The binder covered a patch of strands and adjoining loops on a DUF1918 domain-containing protein from Natronomonas, a surface where hydrophobic side chains lay among charged and polar ones.

Target sequence: MFEAFERGDRVEISYLSDRSGGEVSRTGTVLQVPESEGKRGFFVQTDEDQLTGVMGGRVYSLSVGTDDGDRTVQRKTYLGDLEDVTAA

Starting design, a helical minibinder of 89 residues: SMEEEFREIRKEANKEFDKELKDKSLEEAIKILEGSKEDFVEKYVDKISNSKNAKSFGIEDKDEVVWILHLIWYLVYENQLKKLLKKAQ

Structure prediction before any mutation:
């Protein structure tokens, strides 16, 4: 299966929020589309400046801090199950 | 902690690229960076997969390790690209 999106693409991510139980939608720009063993994931910088990751049908918030002017990954928080990713 | 391990990987990779790219043209440097992704991930996958910190971070399998390492590579790539573009101005 080939990737539907590439780095730089605008996307809308919809997920069933674990916290609210309702559908949540976020728009952002694709940063990276890794692929491993037939599973496709990607990272999106949302318009709210949140780094959002998608892997295995799940959506995560990724906390990224700054250390000496460089960014580093601090925490991964599950947001909910992926409903859809579409072109924005 | 897992965050500290990610920070060390990022710092090591940045130092290696600083050295490798210092004498390259912009075009050559970008090609090296763009082509480095799979080697970077392969270099660190076992270290992170076997880390005692992986489970507490919420990493459950090797596919998640690969996924996260692609993000870390991207952060290194972004930093290096910023340096190159500043130099080209």
């Amino acid at each position: 299966m080939f990737e539907a999106f590439e780095r730089g693409d605008r996307v809308e991510i919809s997920y069933l929020s674990d916290r609210s139980g309702g559908e949540v939608s976020r728009t952002g720009t694709v940063l990276q589309v890794p692929e491993s063993e037939g599973k496709r994931g990607f990272f999106v910088q949302t318009d709210e400046d949140q780094l959002t990751g998608v892997m295995g049908g799940r959506v995560y918030s990724l906390s990224v801090g700054t250390d000496d002017g460089d960014r580093t990954v601090q925490r991964k928080t599950y947001l909910g199950d992926l409903e859809d990713v579409t072109a924005a | 902690s897992m965050e500290e391990e990610f920070r060390e990987i990022r710092k090591e990779a940045n130092k290696e690229f600083d050295k490798e790219l210092k004498d390259k043209s912009l075009e050559e440097a970008i090609k090296i960076l763009e082509g480095s992704k799979e080697d970077f991930v392969e270099k660190y996958v076992d270290k992170i997969s076997n880390s005692k910190n992986a489970k507490s971070f919420g990493i459950e399998d090797k596919d998640e390790v690969v996924w996260i390492l692609h993000l870390i590579w991207y952060l290194v790539y972004e930093n290096q690209l910023k340096k190159l573009l500043k130099k080209a101005q």

All structures and outcomes here were computed rather than measured, so they are plausible but untested predictions.

At the start, the binder's fourth helix laid Trp67 and Leu71 against a hydrophobic area that included the target's Phe43, Leu51 and Met55. The first helix presented basic side chains to the target's Asp67 and Asp70, while Phe57, on the third helix, rested along the target strand from Gln74 to Lys76. Each mutant was made from the best design so far, called the parent, and compared with it.

The first mutant, F6M/W67V/Y74M, was predicted to bind much more weakly. In the parent, Trp67 had spread across the target's Pro34, Phe43, Met55 and their neighbours and hydrogen-bonded to the backbone of Val54, while binder Phe6 and Tyr74 had met target Val73 and Leu31. The mutant could not be placed reliably on the target. Losing so much aromatic surface was a likely cause, though no single mutation could be blamed.

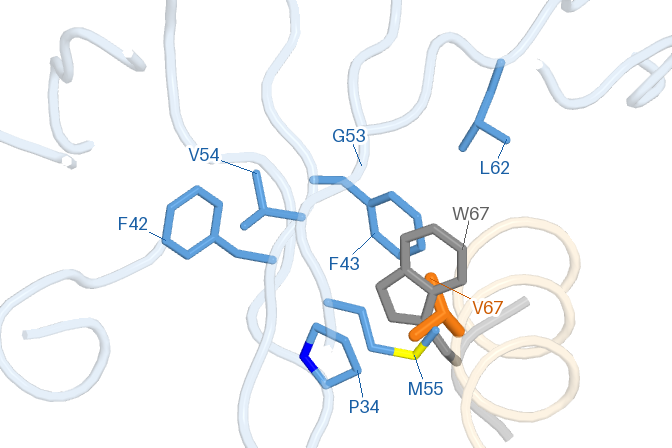
W67V near target Pro34, Phe43 and Met55, with the old side chain gray, the new one orange and target residues blue. The close-ups each come from a single predicted structure, whose polar contacts are dashed; the text counts only contacts that most of the models share.

E16F/S25P/K37R left computed binding about where it was. Binder positions 16 and 25 made no lasting contact before or after, and at position 37, on the second helix, arginine only grazed the target's Gln32 and Val33, much as lysine had grazed Gln32. These sites were probably too peripheral to matter, and the parent was kept.

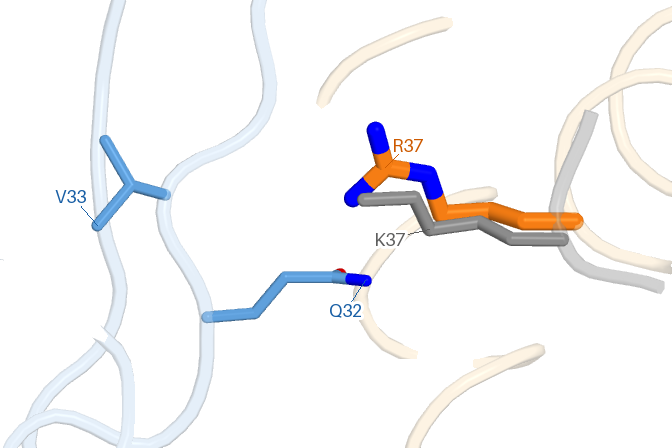
K37R beside the target's Gln32 and Val33.

E60A/E64H/E78L was expected neither to help nor to hurt. On the binder's fourth helix, His64 traded a salt bridge with target Lys76 for contact with Met55 and a hydrogen bond to Tyr60. Leu78 gave up a salt bridge with target Arg71, and loop position 60 stayed unengaged. Both bridges seemed dispensable here, although the histidine's new contacts may have offset a loss. None of these mutations was retained.

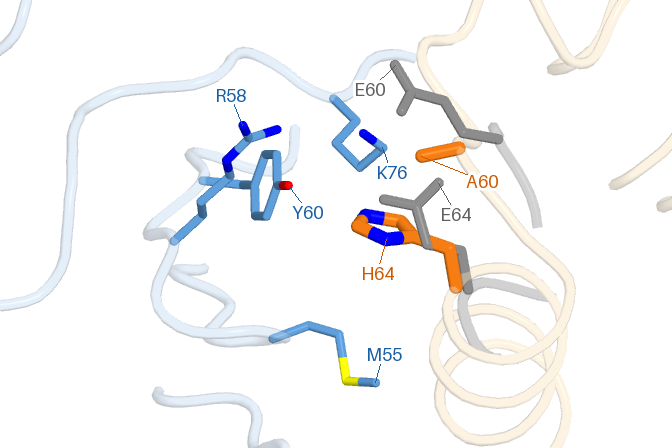
E64H and E60A with the target's Met55, Arg58, Tyr60 and Lys76.

With E64I/L71A/E78S, computed binding went down sharply, and the mutant had no dependable placement. Binder Leu71 had nestled against the target's Phe43, Leu51 and Val73, a space that alanine is too short to fill. Because the salt bridges from binder positions 64 and 78 had just been removed at no net cost, L71A was the leading suspect, though it was not tested alone.

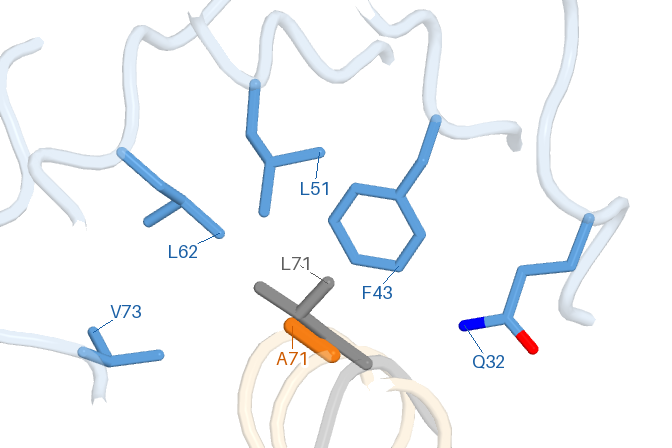
L71A among the target's Phe43, Leu51, Leu62 and Val73.

The mutant E60W/D63E/E78P was predicted to bind about as tightly as the parent, which stayed in place. Lengthening binder Asp63 to glutamate kept its contact with target Met55 but lost a hydrogen bond to Ser36 and a salt bridge to Lys39. Neither Trp60 nor Pro78 of the binder held on to the target. Again, some polar contacts along the fourth helix appeared to contribute little.

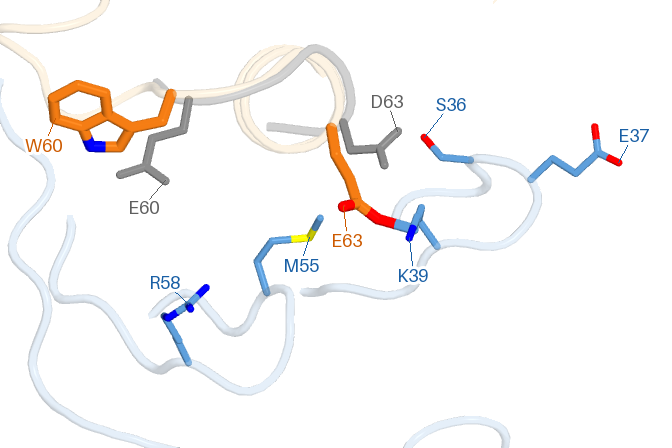
D63E and E60W with the target's Ser36, Lys39, Met55 and Arg58.

E34F made no appreciable difference to predicted binding and was not kept. The glutamate, on the binder's second helix, had only brushed the target's Arg7, and the phenylalanine found no regular partner, so there was apparently little to lose or gain.

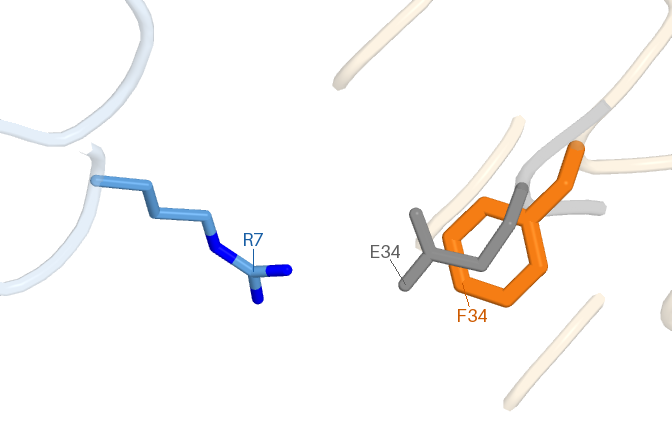
E34F and the target's Arg7.

F57N was predicted to diminish binding. The binder's ring had lain along the target's Gln74, Arg75 and Lys76, whereas the small, polar asparagine made no sustained contact. The binder also lost the hydrogen bonds from Glu3 to target Gln74 and from Gly58 to target Lys76, along with the packing of Phe6 against target Val73. This suggested that the ring helped seat a whole side of the interface.

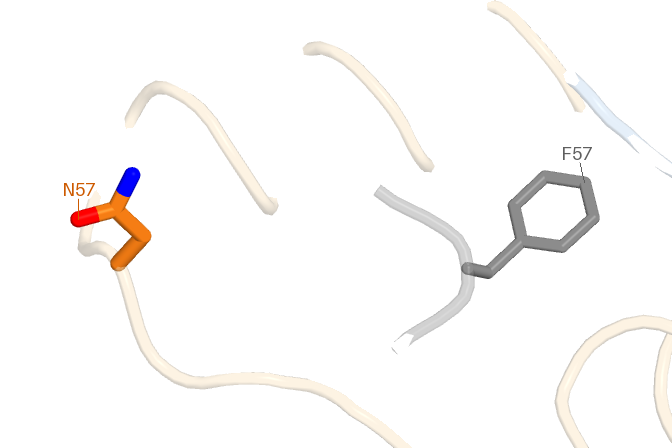
F57N, with the parent overlaid on the mutant's pose and no target residue near enough to draw.

R10N was predicted to boost binding greatly. Arg10, on the binder's first helix, had formed salt bridges with the target's Asp67 and Asp70. Asparagine instead lay against target Arg71 and hydrogen-bonded to its backbone. Binder Glu3 gained a backbone hydrogen bond with target Thr72 while losing its bond to Gln74, and binder Lys11 lost its bridge to target Asp67. A short amide may have let the helix settle closer to the strand, a fit worth more than exposed charge pairs. This mutant became the parent.

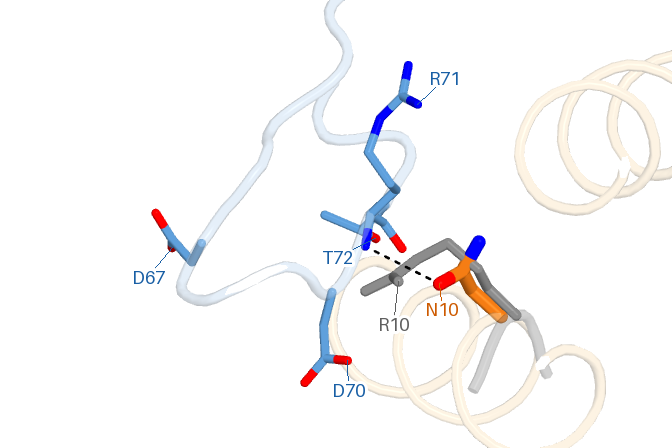
R10N with the target's Asp67, Asp70, Arg71 and Thr72.

Computed binding went down with E3D/G58A/E64Q. The binder's shorter Asp3 still touched target Gln74 but lost its hold on Thr72. Ala58 preserved the backbone hydrogen bond with target Lys76, while Gln64 replaced the salt bridge to that lysine with packing and a hydrogen bond to target Tyr60. Histidine had made a similar trade without net harm, so the cost may have lain in the first helix or in replacing a flexible loop glycine.

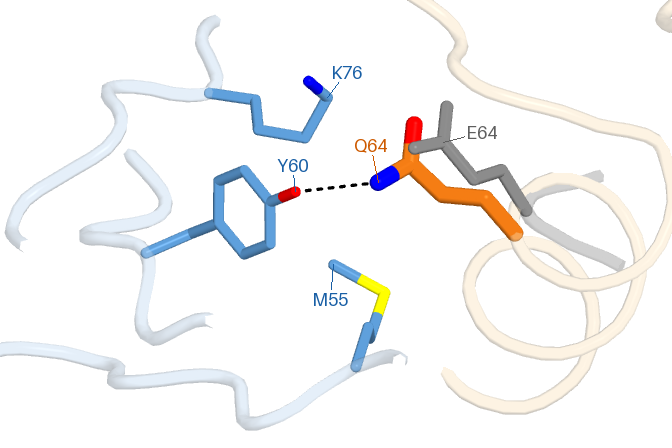
E64Q beside the target's Met55, Tyr60 and Lys76.

F6K/K11R/L71Y was expected to hurt badly, and no trustworthy bound arrangement emerged. Lysine put a charge where binder Phe6 had covered target Val73, and tyrosine brought a bulky ring and a hydroxyl to the hydrophobic site of binder Leu71. Either could have disrupted the fit. K11R, a conservative change at the fringe of the interface, seemed a less likely cause.

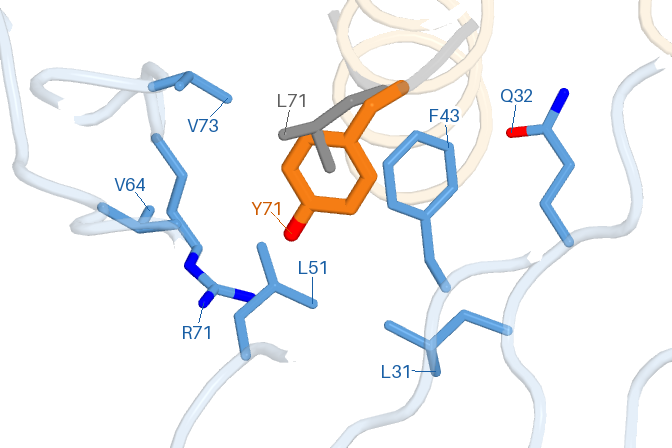
L71Y amid the target's Leu31, Phe43, Leu51, Val64 and Val73.

The mutant V66N/W67F/H70N was predicted to bind more weakly. Binder Phe67 lacked the indole nitrogen that had bonded to the backbone of target Val54, and its contacts shifted from the target's Phe43 and Leu62 toward Pro34, Arg40 and Gly41. Binder Asn70 kept target Pro34 but lost Gln32, while binder Asn66 still met target Ser36. Poorer coverage of the hydrophobic area was a plausible explanation, but the three mutations were not separated.

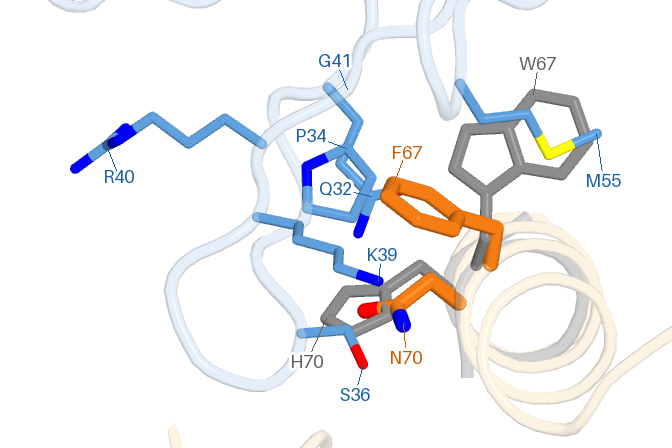
W67F and H70N with the target's Gln32, Pro34, Arg40, Gly41 and Met55.

For E3W/K11Y/L75Y, the prediction was diminished binding. Binder Tyr75 touched the target's Val64 and Arg71 just as leucine had, and binder Tyr11 found no stable partner. Trp3 kept contact with target Gln74 but not Thr72, and the binder's Arg7 also lost a backbone hydrogen bond with that threonine. The larger rings seemed to add little while loosening the first helix.

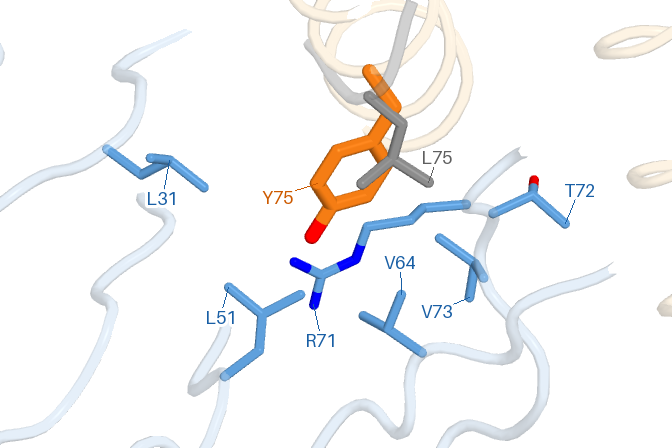
L75Y near the target's Leu51, Val64, Arg71 and Val73.

F57Y/D61S/V76I was predicted to bind much more tightly. Binder Tyr57 lay along the target from Gln74 to Lys76 and added a hydrogen bond to the backbone of Gln74, which a phenylalanine side chain cannot make. Binder Asn10 also gained a hydrogen bond to target Asp70, although Glu3 let go of target Thr72. Since the binder's Ser61 and Ile76 made no persistent contact, the tyrosine was the likeliest contributor. All three mutations passed into the new parent.

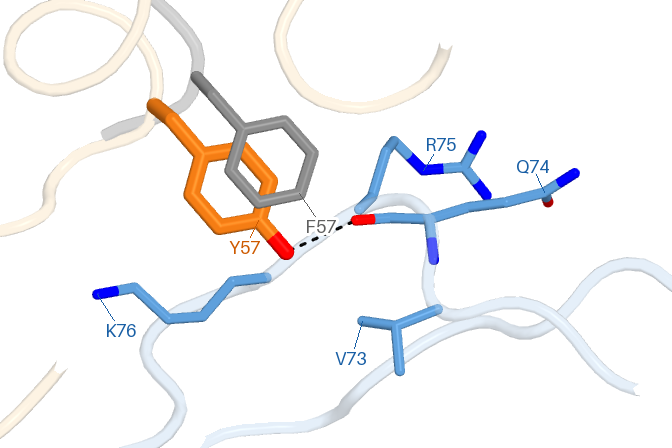
F57Y along the target's Val73, Gln74, Arg75 and Lys76.

The reversion Y57F sent computed binding down. The ring still touched the same target residues, but the bond to the Gln74 backbone disappeared, as did the one from binder Asn10 to target Asp70. With the binder's Ser61 and Ile76 unchanged, this isolated a benefit from the tyrosine hydroxyl, though it did not show that the hydroxyl accounted for the whole earlier gain. Tyr57 was kept.

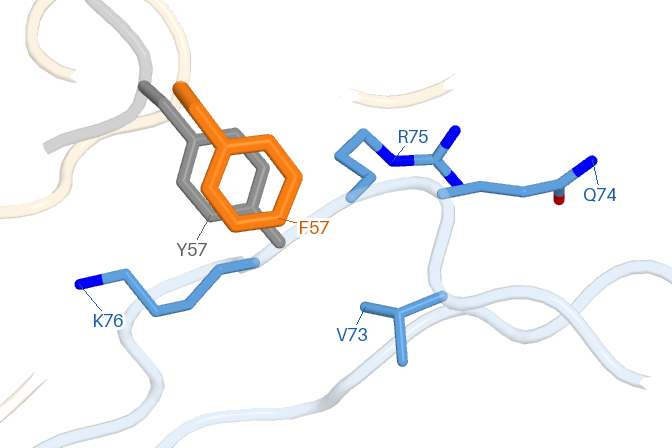
Y57F beside the target strand from Val73 to Lys76.

E3W/R7E/E64D was predicted to diminish binding severely. Binder Glu7 still touched target Thr72 but brought a negative charge close to Asp67. The binder's shortened Asp64 lost the salt bridge with target Lys76 and scarcely reached Met55, while Trp3 stayed against target Gln74. The hydrogen bonds from binder Asn10 and Asn14 to target Asp70 vanished, along with that from Tyr57 to the target backbone. Charge repulsion may have unsettled these contacts, though the other mutations could have shared the blame.

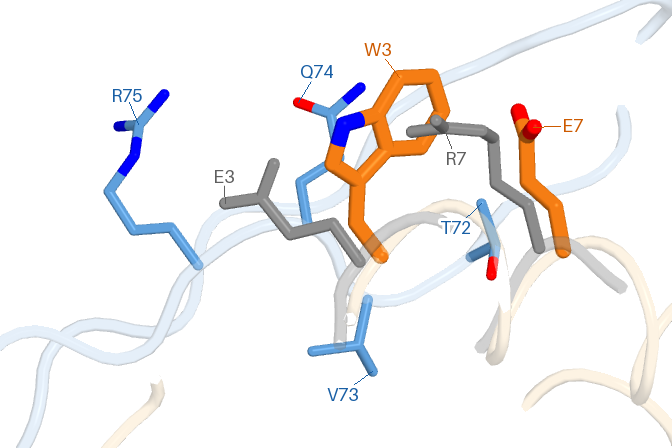
E3W and R7E with the target's Thr72, Val73, Gln74 and Arg75.

With N10R/E42K/Y57F, the binder was expected to bind far more weakly. Arg10 formed a salt bridge with target Asp70 but lacked the asparagine's bond to the Arg71 backbone, and Phe57 again could not bond to the backbone of target Gln74. Binder position 42 remained out of contact. The loss exceeded that from Y57F alone, consistent with both backbone hydrogen bonds mattering.

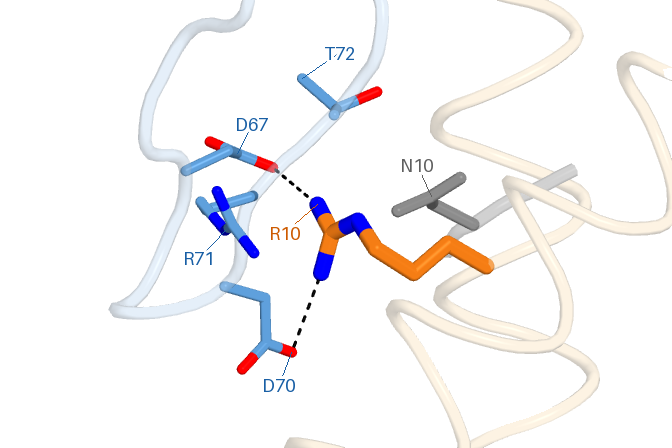
N10R facing the target's Asp67, Asp70, Arg71 and Thr72.

The best design overall carried R10N/F57Y/D61S/V76I. It was predicted to bind much more tightly than the starting design, with a confidently modelled interface.

Final sequence: SMEEEFREINKEANKEFDKELKDKSLEEAIKILEGSKEDFVEKYVDKISNSKNAKSYGIESKDEVVWILHLIWYLIYENQLKKLLKKAQ

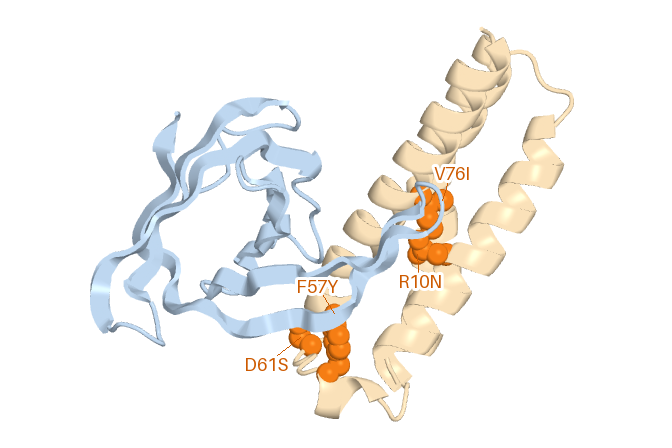
The final complex, with the target pale blue, the binder pale orange and side chains that differ from the start as orange spheres.

For this target, the predictions favored a binder that covered the hydrophobic area and hydrogen-bonded to the backbone of the strand from Arg71 to Lys76. The clearest preferences, each supported by a single mutation, were asparagine over arginine at binder position 10 and tyrosine at position 57, where both ring and hydroxyl counted. Combined mutations pointed less directly to keeping the binder's broad Trp67 over target Phe43 and Met55, its medium-sized aliphatic Leu71 against target Phe43, Leu51 and Val73, and its hydrophobic Phe6 on that same valine.

The predictions argued against shrinking the binder's rings at positions 57 and 67 and, more tentatively, against resizing Leu71, putting a charge at position 6 or placing an acid at position 7 near the target's Asp67. Every mutant that replaced binder Glu3 was also predicted to bind more weakly, though none changed it alone. Binder positions 16, 25, 34, 37, 60, 63 and 78 each accepted substitution without a predicted gain or loss. Overall, close packing and hydrogen bonds to the target backbone were favored over exposed salt bridges.